Side-chain swaps in a minibinder designed against a bacterial YfiR family protein

The starting design was a 70-residue minibinder that laid two helices against its target, a bacterial protein of the YfiR family. Every structure and binding outcome described here came from computational prediction, not from measurement.

Target sequence: MAEYEVKAVYLLNLGKFTQWPQTAFTEPEQELVLGLFGEDVFGEALELITAKKIQGRRLIIKKLGKGGDPRGCHILFISASEKRRLKQILSLLADQPVLTVSDMSGFAEEGGMIGLKEMDNKINIIINVMAAKEAGLILRSQLLNISTIINKDNPLTR

Starting binder sequence: SIKERLLKSLIKYAIKKGKEFIEDIEKFIEKIENKDGDSEEAIKKLIQYIKQYVLMMIMVLEFILEELQQ

Predicted structure:
């Protein structure tokens, strides 16, 4: 069906809801880079969003595979195929203002920023706000208001 | 074209989700009317579901509109 076509539209809009620090760009019209790390689950679906604009910047796609360098991306989709390496990948990005997104189970709970989890016939947006804040990213309140928010320290403890 | 095929796929997805949304709302209403569990909690969950559905539809419909205005 249209699972990854819709998730591509989600990625575009997540970019529109995100504000990067000025240090993420070295030139006024620098392109905004969406990296795909791991198995390419999108295939042709990303053709929908290639060359669209986010905040005046043209979006370009970088397919990194399992061995590419995710630094230099502004949005990084991390495939579920990389579940075992998630901590290592996030460690490489610790000093980078990169919006991390995945549809893998437990992504936000494990230190990723935005999880896209299908539950009950809809895509749930799960956000680790502290992870985004530590990377210097500002997420618009419209996005936060409709998302499930995770506390980095103990999101599941009451 | 590839773009036309993908747009049709998004439209079919939106229609399918709209039908599922209606069915899901009926289930929430039945639980509230039958007083199954905490009514306040059920209403909060319903509101959150509506918000998530509306956001998804807006994102998909705005995308489709932009493509048709090319």
């Amino acid at each position: 069906m249209a699972e990854y076509e819709v998730k591509a539209v989600y990625l575009l809009n997540l970019g529109k809801f995100t504000q990067w620090p000025q240090t993420a760009f070295t030139e006024p019209e620098q392109e905004l880079v969406l990296g795909l790390f791991g198995e390419d689950v999108f295939g042709e679906a990303l053709e929908l969003i290639t060359a669209k604009k986010i905040q005046g910047r043209r979006l370009i796609i970088k397919k990194l595979g399992k061995g590419g360098d995710p630094r230099g991306c502004h949005i990084l989709f991390i495939s579920a195929s990389e579940k075992r390496r998630l901590k290592q990948i996030l460690s490489l990005l610790a000093d980078q203002p990169v919006l991390t997104v995945s549809d893998m189970s437990g992504f936000a709970e494990e230190g990723g920023m935005i999880g896209l989890k299908e539950m009950d016939n809809k895509i749930n947006i799960i956000i680790n706000v502290m992870a985004a804040k530590e990377a210097g990213l500002i997420l618009r309140s419209q996005l936060l208001n409709i998302s499930t928010i995770i506390n980095k320290d103990n999101p599941l403890t009451r | 074209s590839i773009k036309e095929r993908l747009l049709k796929s998004l439209i079919k997805y939106a229609i399918k989700k709209g039908k599922e949304f209606i069915e899901d709302i009926e289930k929430f209403i039945e639980k509230i009317e039958n007083k199954d569990g905490d009514s306040e909690e059920a209403i909060k969950k319903l509101i959150q579901y509506i918000k998530q559905y509306v956001l998804m539809m807006i994102m998909v419909l705005e995308f489709i509109l932009e493509e048709l205005q090319q």

On the binder's first helix, Leu6, Leu10 and Tyr13 covered a target surface formed by Ala2, Glu5, Val6, Val9 and Leu48. Binder Arg5 made a salt bridge to target Glu44, while binder Lys17 and Glu20 met the target loop at Asn121. On the second helix, Gln48 and Gln52 hydrogen-bonded to the backbone of target Ile146, and Tyr49 lay against target Lys122. Binder Leu55, Met56, Met59 and Phe63 followed a largely nonpolar stretch from target Ile146 and Phe17, past Tyr10, to Val9, Leu12 and Leu48. Binder Glu67 paired with target Lys52.

Each variant carried one or two swaps in the binder and was compared with the template, meaning the best design up to that point.

Variant 1. Swapping serine 9 to glycine and leucine 10 to methionine, both in the first helix, was predicted to be deleterious. Ser9 had grazed target Ala2 and Glu5, whereas glycine grazed only Ala2. Met10 kept the leucine's contacts with target Glu5, Val9 and Leu48 but lost Val6. Thinner packing or glycine's tendency to loosen a helix could have been responsible, and the two were not separated.

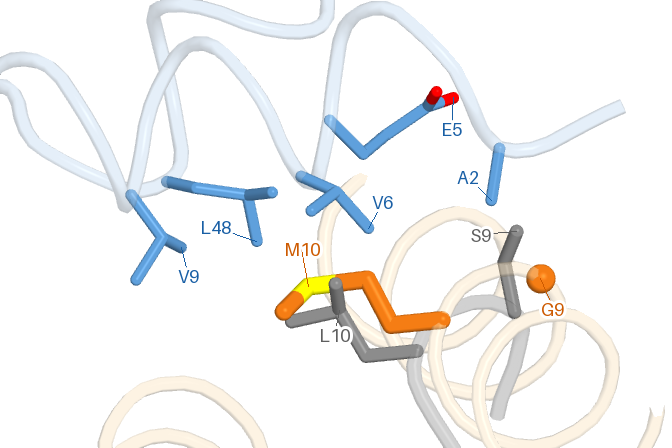
Serine 9 to glycine and leucine 10 to methionine near target Ala2, Glu5, Val6, Val9 and Leu48, with old side chains in gray, new ones in orange and target residues in blue. These views use one predicted model apiece and draw its polar contacts as dashes; some don't hold up in repeat predictions, and the text doesn't count them.

Variant 2. With glutamate 30 changed to serine, the design underperformed in silico. Neither side chain had a lasting contact with the target from this site on the first helix. Elsewhere, binder Gln48 lost its hydrogen bond to the backbone of target Ile146. Serine favors helices less than glutamate does, so the effect may have passed through the binder's fold, but the local contacts gave no explanation.

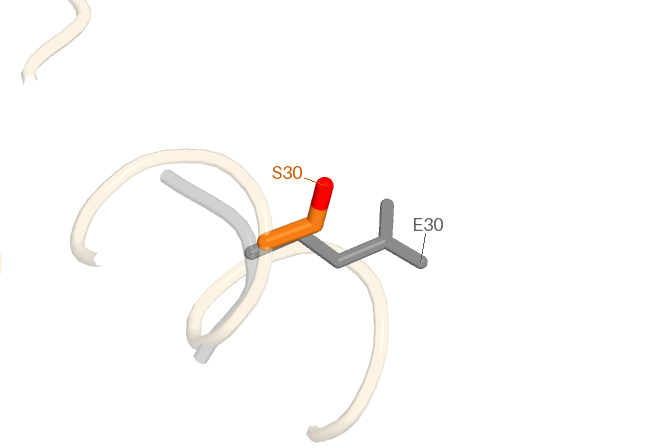
Glutamate 30 to serine, with no target residue close enough to be drawn.

Variant 3. Glutamate 67 to isoleucine, near the end of the second helix, was predicted to be deleterious. The glutamate had formed a salt bridge with target Lys52, which isoleucine only brushed. The likely cost was the loss of a complementary charge with almost no packing in return.

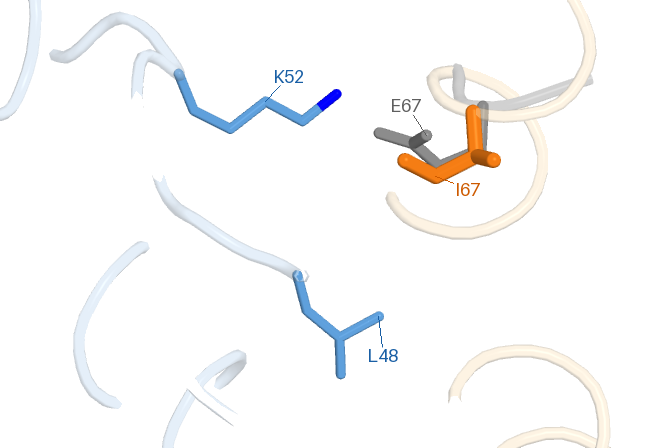
Glutamate 67 to isoleucine beside target Leu48 and Lys52.

Variant 4. The swap of aspartate 24 to threonine was predicted to be neutral, and the template was retained. Both residues made only marginal contact with target Asn121 from the first helix, which suggested that little depended on this side chain in the starting design.

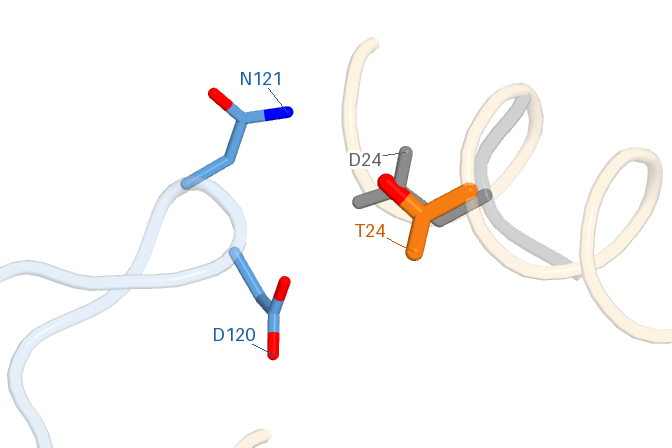
Aspartate 24 to threonine near target Asp120 and Asn121.

Variant 5. A design combining glutamate 20 to isoleucine with tyrosine 49 to glutamate underperformed severely in silico. In the template, Glu20 on the first helix rested against target Asn121, and Tyr49 on the second against target Lys122. The variant could not be placed reliably on the target, so its contacts were unknown. Losing a polar partner for the asparagine, or an aromatic surface for the lysine's long chain, may have mattered.

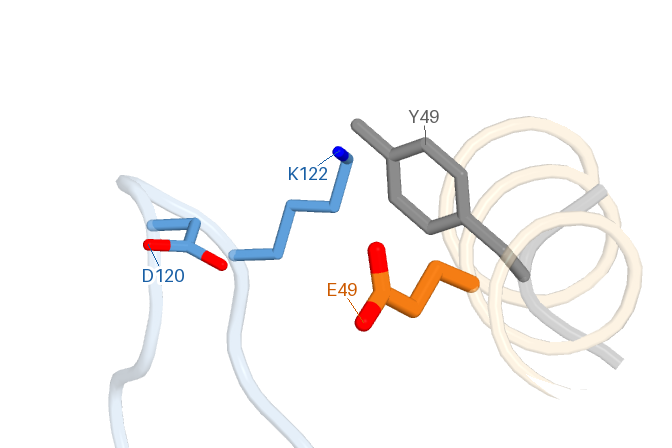
Tyrosine 49 to glutamate near target Asp120 and Lys122.

Variant 6. Changing arginine 5 to lysine made essentially no predicted difference, and the template stood. The arginine's salt bridge from the first helix to target Glu44 gave way to a glancing contact. Either that bridge contributed little or a nearby positive charge was enough.

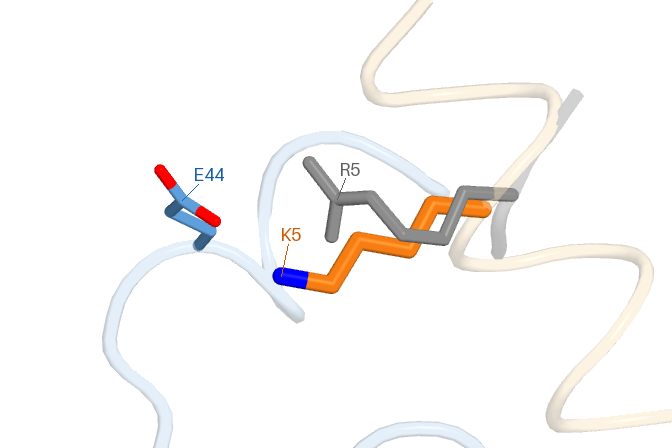
Arginine 5 to lysine beside target Glu44.

Variant 7. Glutamine 48 to phenylalanine, together with valine 60 to leucine, outperformed the template by a wide margin in silico. Both sites were on the second helix. Phe48 gave up the glutamine's hydrogen bond to the backbone of target Ile146 and instead lay against Ile146 and Ser147. The longer Leu60 settled against target Val9, which valine had scarcely reached, and binder Gln52 gained packing with target Ile146. Fuller burial of nonpolar surface probably explained the gain, although neither swap was tested alone. This variant became the template, and both swaps were carried forward.

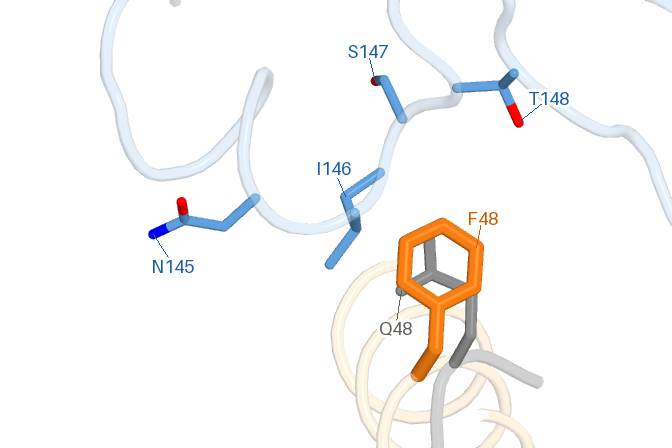
Glutamine 48 to phenylalanine beside target Asn145, Ile146, Ser147 and Thr148.

Variant 8. Glutamine 52 to aspartate was predicted to be strongly deleterious. From the second helix, the glutamine had both lain against target Ile146 and hydrogen-bonded to its backbone. Aspartate did neither and only skimmed target Lys122, Ile123 and Asn124. Binder Phe48, one turn away, also lost its hold on target Ile146 and Ser147. Aspartate is shorter, charged and normally unable to donate a hydrogen bond, so the site appeared to need glutamine's reach and neutral amide.

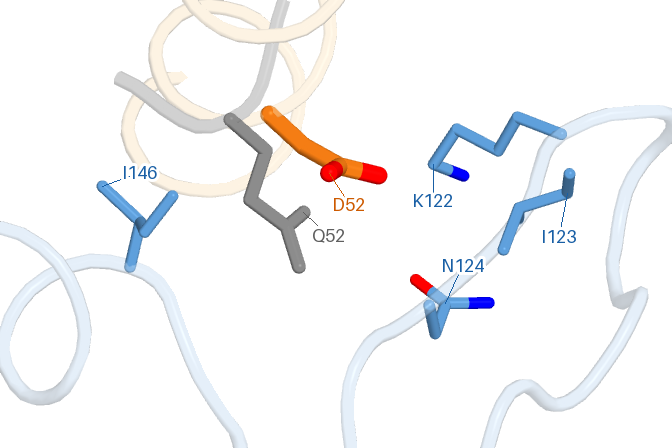
Glutamine 52 to aspartate among target Lys122, Ile123, Asn124 and Ile146.

Variant 9. The pairing of glutamate 20 to serine with leucine 60 to phenylalanine underperformed in silico. Glu20 had only a faint contact with target Asn121 in this template, and serine had no persistent one. Phe60 extended the leucine's contact with target Val9 to Val6 and Tyr10, and binder Lys17 gained contact with target Lys122. These additions did not account for the decline. The ring may have crowded the interface, or the serine may have weakened the first helix.

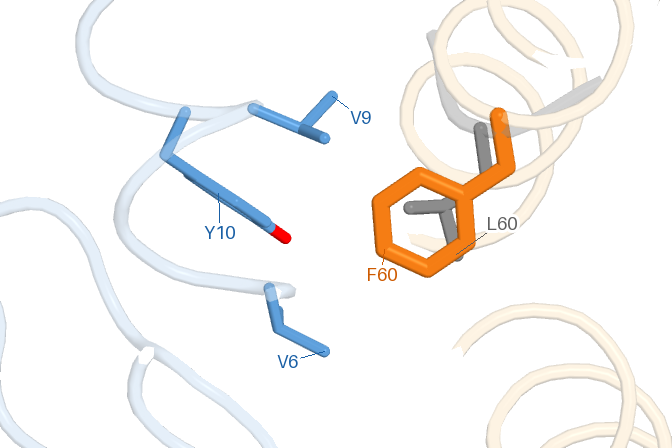
Leucine 60 to phenylalanine beside target Val6, Val9 and Tyr10.

Variant 10. Glutamate 41 to tryptophan and phenylalanine 48 to leucine were jointly predicted to be highly deleterious. On the second helix, Glu41 had made no regular contact with the target, while Phe48 had covered target Ile146 and Ser147. No dependable binding arrangement emerged for the variant. Leucine may have been a poor substitute for the flat ring, but a bulky tryptophan at a formerly charged site could also have disturbed the binder.

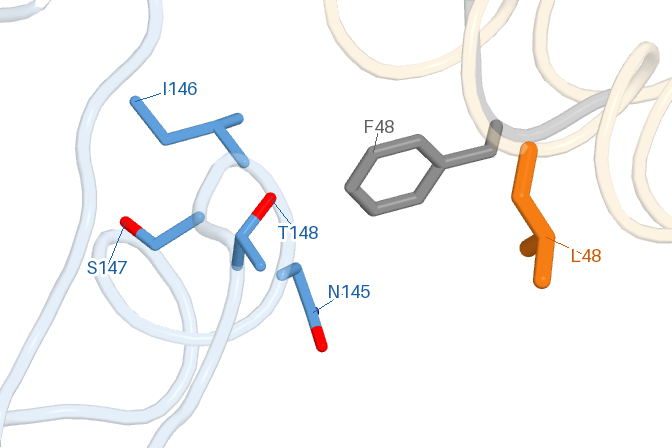
Phenylalanine 48 to leucine beside target Asn145, Ile146, Ser147 and Thr148.

Variant 11. When lysine 17 to asparagine accompanied phenylalanine 48 to serine, the design greatly underperformed in silico. Asn17 lost the lysine's hydrogen bond to the backbone of target Asn121, and the small Ser48 no longer engaged the target. Binder Lys16 came to rest against target Asn121, but binder Leu60 left target Val9, and a salt bridge between binder Glu66 and target Lys52 disappeared. Such scattered changes suggested that weakening two neighboring anchors had shifted the whole binder.

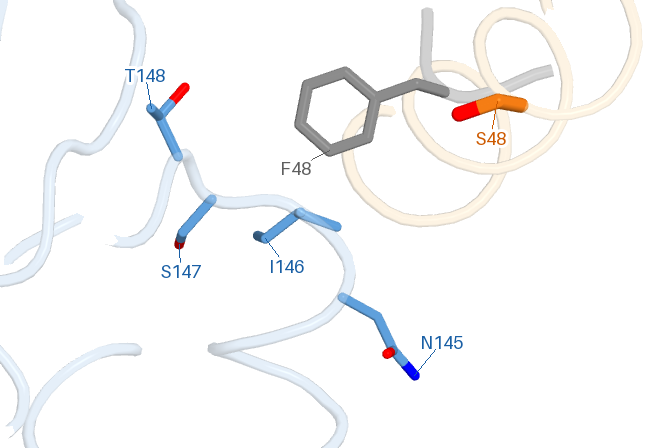
Phenylalanine 48 to serine beside target Asn145, Ile146, Ser147 and Thr148.

Variant 12. Phenylalanine 63 to glutamate, late in the second helix, was predicted to be deleterious. The ring had nestled among target Val9, Leu12, Leu48 and Lys52. Glutamate kept the Val9 contact and formed a salt bridge with Lys52, but lost both leucines. The new charge pair apparently did not make up for uncovering this hydrophobic patch.

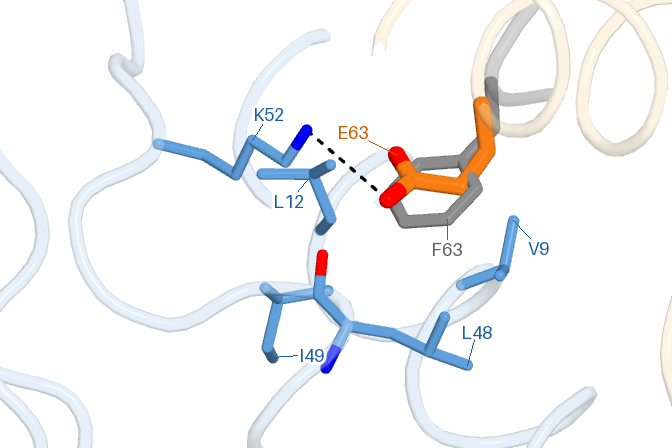
Phenylalanine 63 to glutamate among target Val9, Leu12, Leu48, Ile49 and Lys52.

Variant 13. On its own, lysine 17 to serine underperformed in silico. Serine preserved the hydrogen bond to the backbone of target Asn121 and also packed against that residue. Binder Tyr13 gained backbone hydrogen bonds to target Asn121 and Lys122, while binder Ile2 lost contact with target Glu44. The contacts did not clearly explain the result, though the first helix may have tilted, or lysine's charge may have suited a region containing target Glu118 and Asp120.

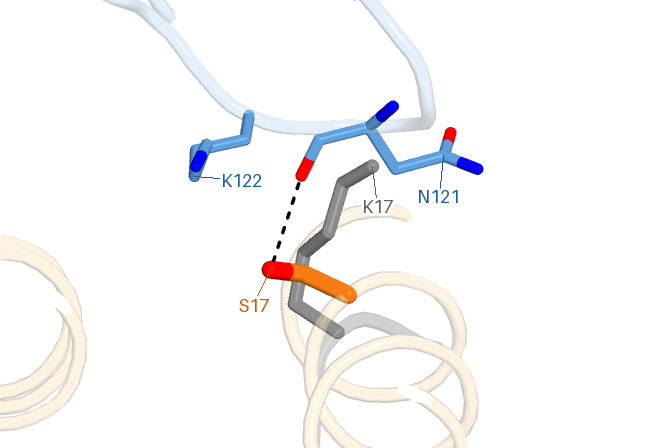
Lysine 17 to serine beside target Asn121 and Lys122.

Variant 14. Two swaps in the second helix, leucine 55 to valine and methionine 59 to serine, were together predicted to be deleterious. Val55 still met target Ile146, as leucine had. Met59 had lain against target Tyr10 and Asn13, whereas serine only grazed Asn13. Binder Met56 gained contact with target Ile146, and binder Leu10 lost target Val9. The smaller side chains, both less favorable in a helix, probably left the center of the interface underfilled.

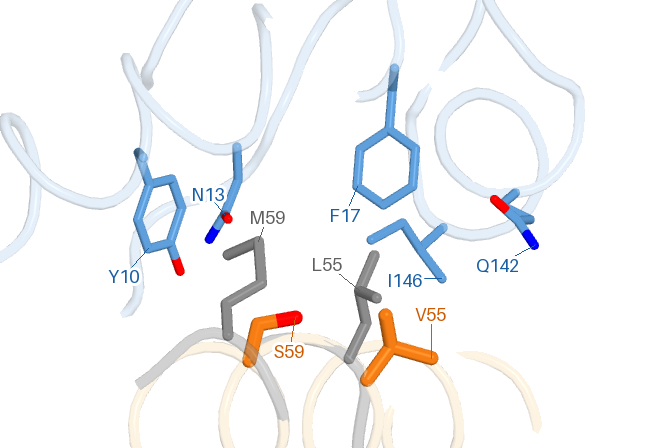
Leucine 55 to valine and methionine 59 to serine near target Tyr10, Asn13, Phe17, Gln142 and Ile146.

Variant 15. The design with arginine 5 to tyrosine and leucine 60 to phenylalanine underperformed the template in silico. Tyr5 lost the salt bridge to target Glu44 and found no stable replacement. Phe60 again spread from target Val9 onto Val6 and Tyr10, and binder Glu66 gained a salt bridge to target Lys16. The result, like that of variant 9, cast suspicion on Phe60, but removal of the positive charge at position 5 remained an alternative cause.

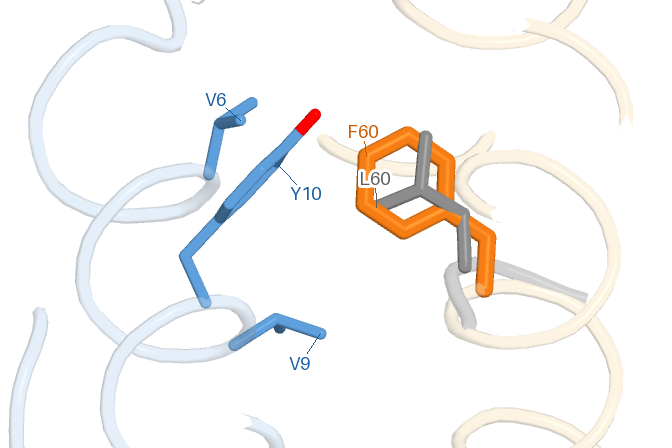
Leucine 60 to phenylalanine near target Val6, Val9 and Tyr10.

Variant 16. Leucine 55 to tryptophan was predicted to be beneficial. In the template, leucine had engaged only target Ile146, whereas the indole ring reached target Tyr10, Phe17 and Ile125 as well. Binder Lys17 gained packing with target Asn121, and new hydrogen bonds joined binder Asp24 to target Asn121 and binder Gln52 to target Lys122. Binder Leu60 lost its contact with target Val9. The large ring seemed to fill a hydrophobic recess that leucine had only partly occupied, and this variant became the template.

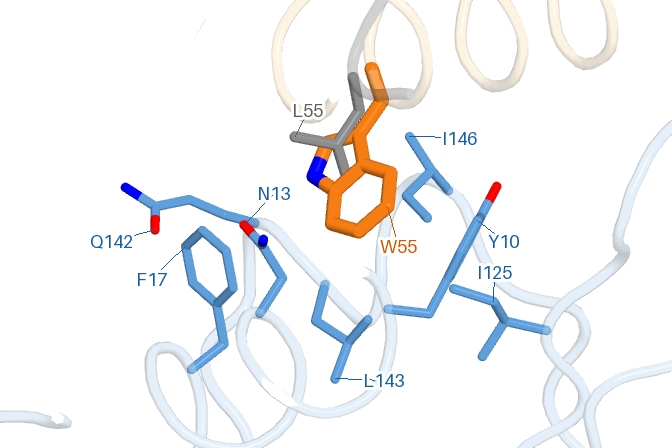
Leucine 55 to tryptophan among target Tyr10, Asn13, Phe17, Ile125, Gln142, Leu143 and Ile146.

Variant 17. Glutamate 20 to isoleucine combined with phenylalanine 63 to leucine was predicted to be severely deleterious. Glu20 had lain against target Asn121, and Phe63 against target Val9, Leu12, Leu48 and Lys52. The variant's position on the target was too uncertain for contacts to be assigned. Leucine may have underfilled the ring's site, but Ile20 had also been present in the similarly unresolved variant 5, so either swap could have been responsible.

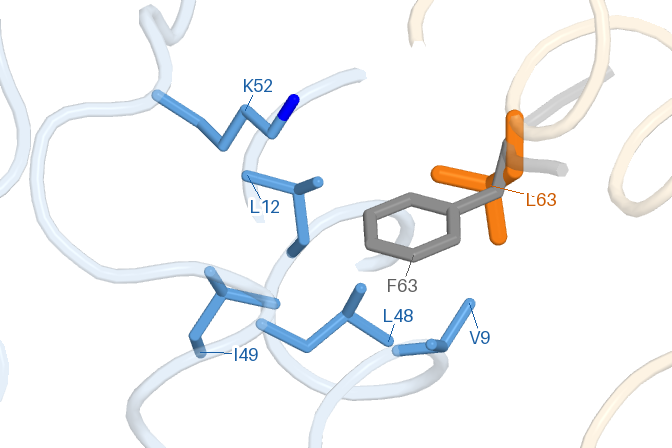
Phenylalanine 63 to leucine among target Val9, Leu12, Leu48, Ile49 and Lys52.

The best design overall was variant 16, which carried glutamine 48 to phenylalanine, leucine 55 to tryptophan and valine 60 to leucine. It far outperformed the starting design in silico, and its interface was predicted with confidence.

Final binder sequence: SIKERLLKSLIKYAIKKGKEFIEDIEKFIEKIENKDGDSEEAIKKLIFYIKQYVWMMIMLLEFILEELQQ

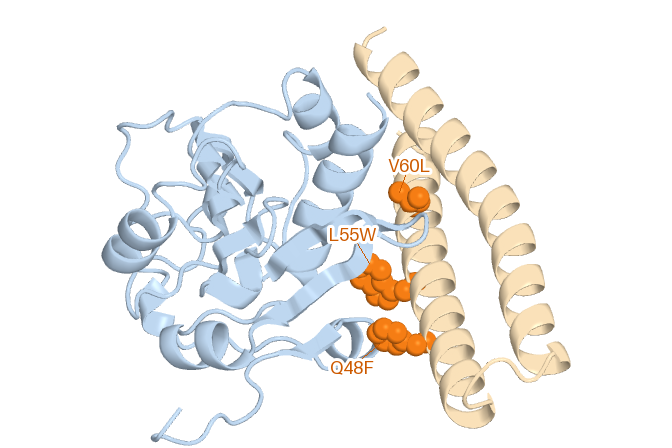
The final complex, with the target in pale blue, the binder in pale orange and the side chains that differ from the start as orange spheres.

Taken together, the predictions favored large nonpolar side chains along the binder's second helix. The clearest cases were tryptophan at 55, against target Tyr10, Phe17, Ile125 and Ile146, and phenylalanine at 63, against target Val9, Leu12 and Leu48. Phenylalanine at 48 over target Ile146 and Ser147, leucine at 60, methionine at 59 and leucine at 10 on the first helix were also favored, although each was changed only alongside another swap.

Around this core, the predictions favored specific polar partners. Glutamine at 52 hydrogen-bonded to target Lys122, Asn124 and the Ile146 backbone in the final model. Lysine at 17 reached the backbone of target Asn121 and paired with target Glu118, and glutamate at 67 paired with target Lys52. Position 5 accepted arginine or lysine, and position 24 accepted aspartate or threonine when tested in the starting design.

The predictions argued against an acidic residue at 52 or 63, against shortening Lys17 and against removing the charge at 67. With less certainty, they disfavored smaller residues at 48 and 59, isoleucine at 20 and phenylalanine at 60. Serine at 30 was disfavored even though it lay away from the target, and added contacts did not always improve predicted binding.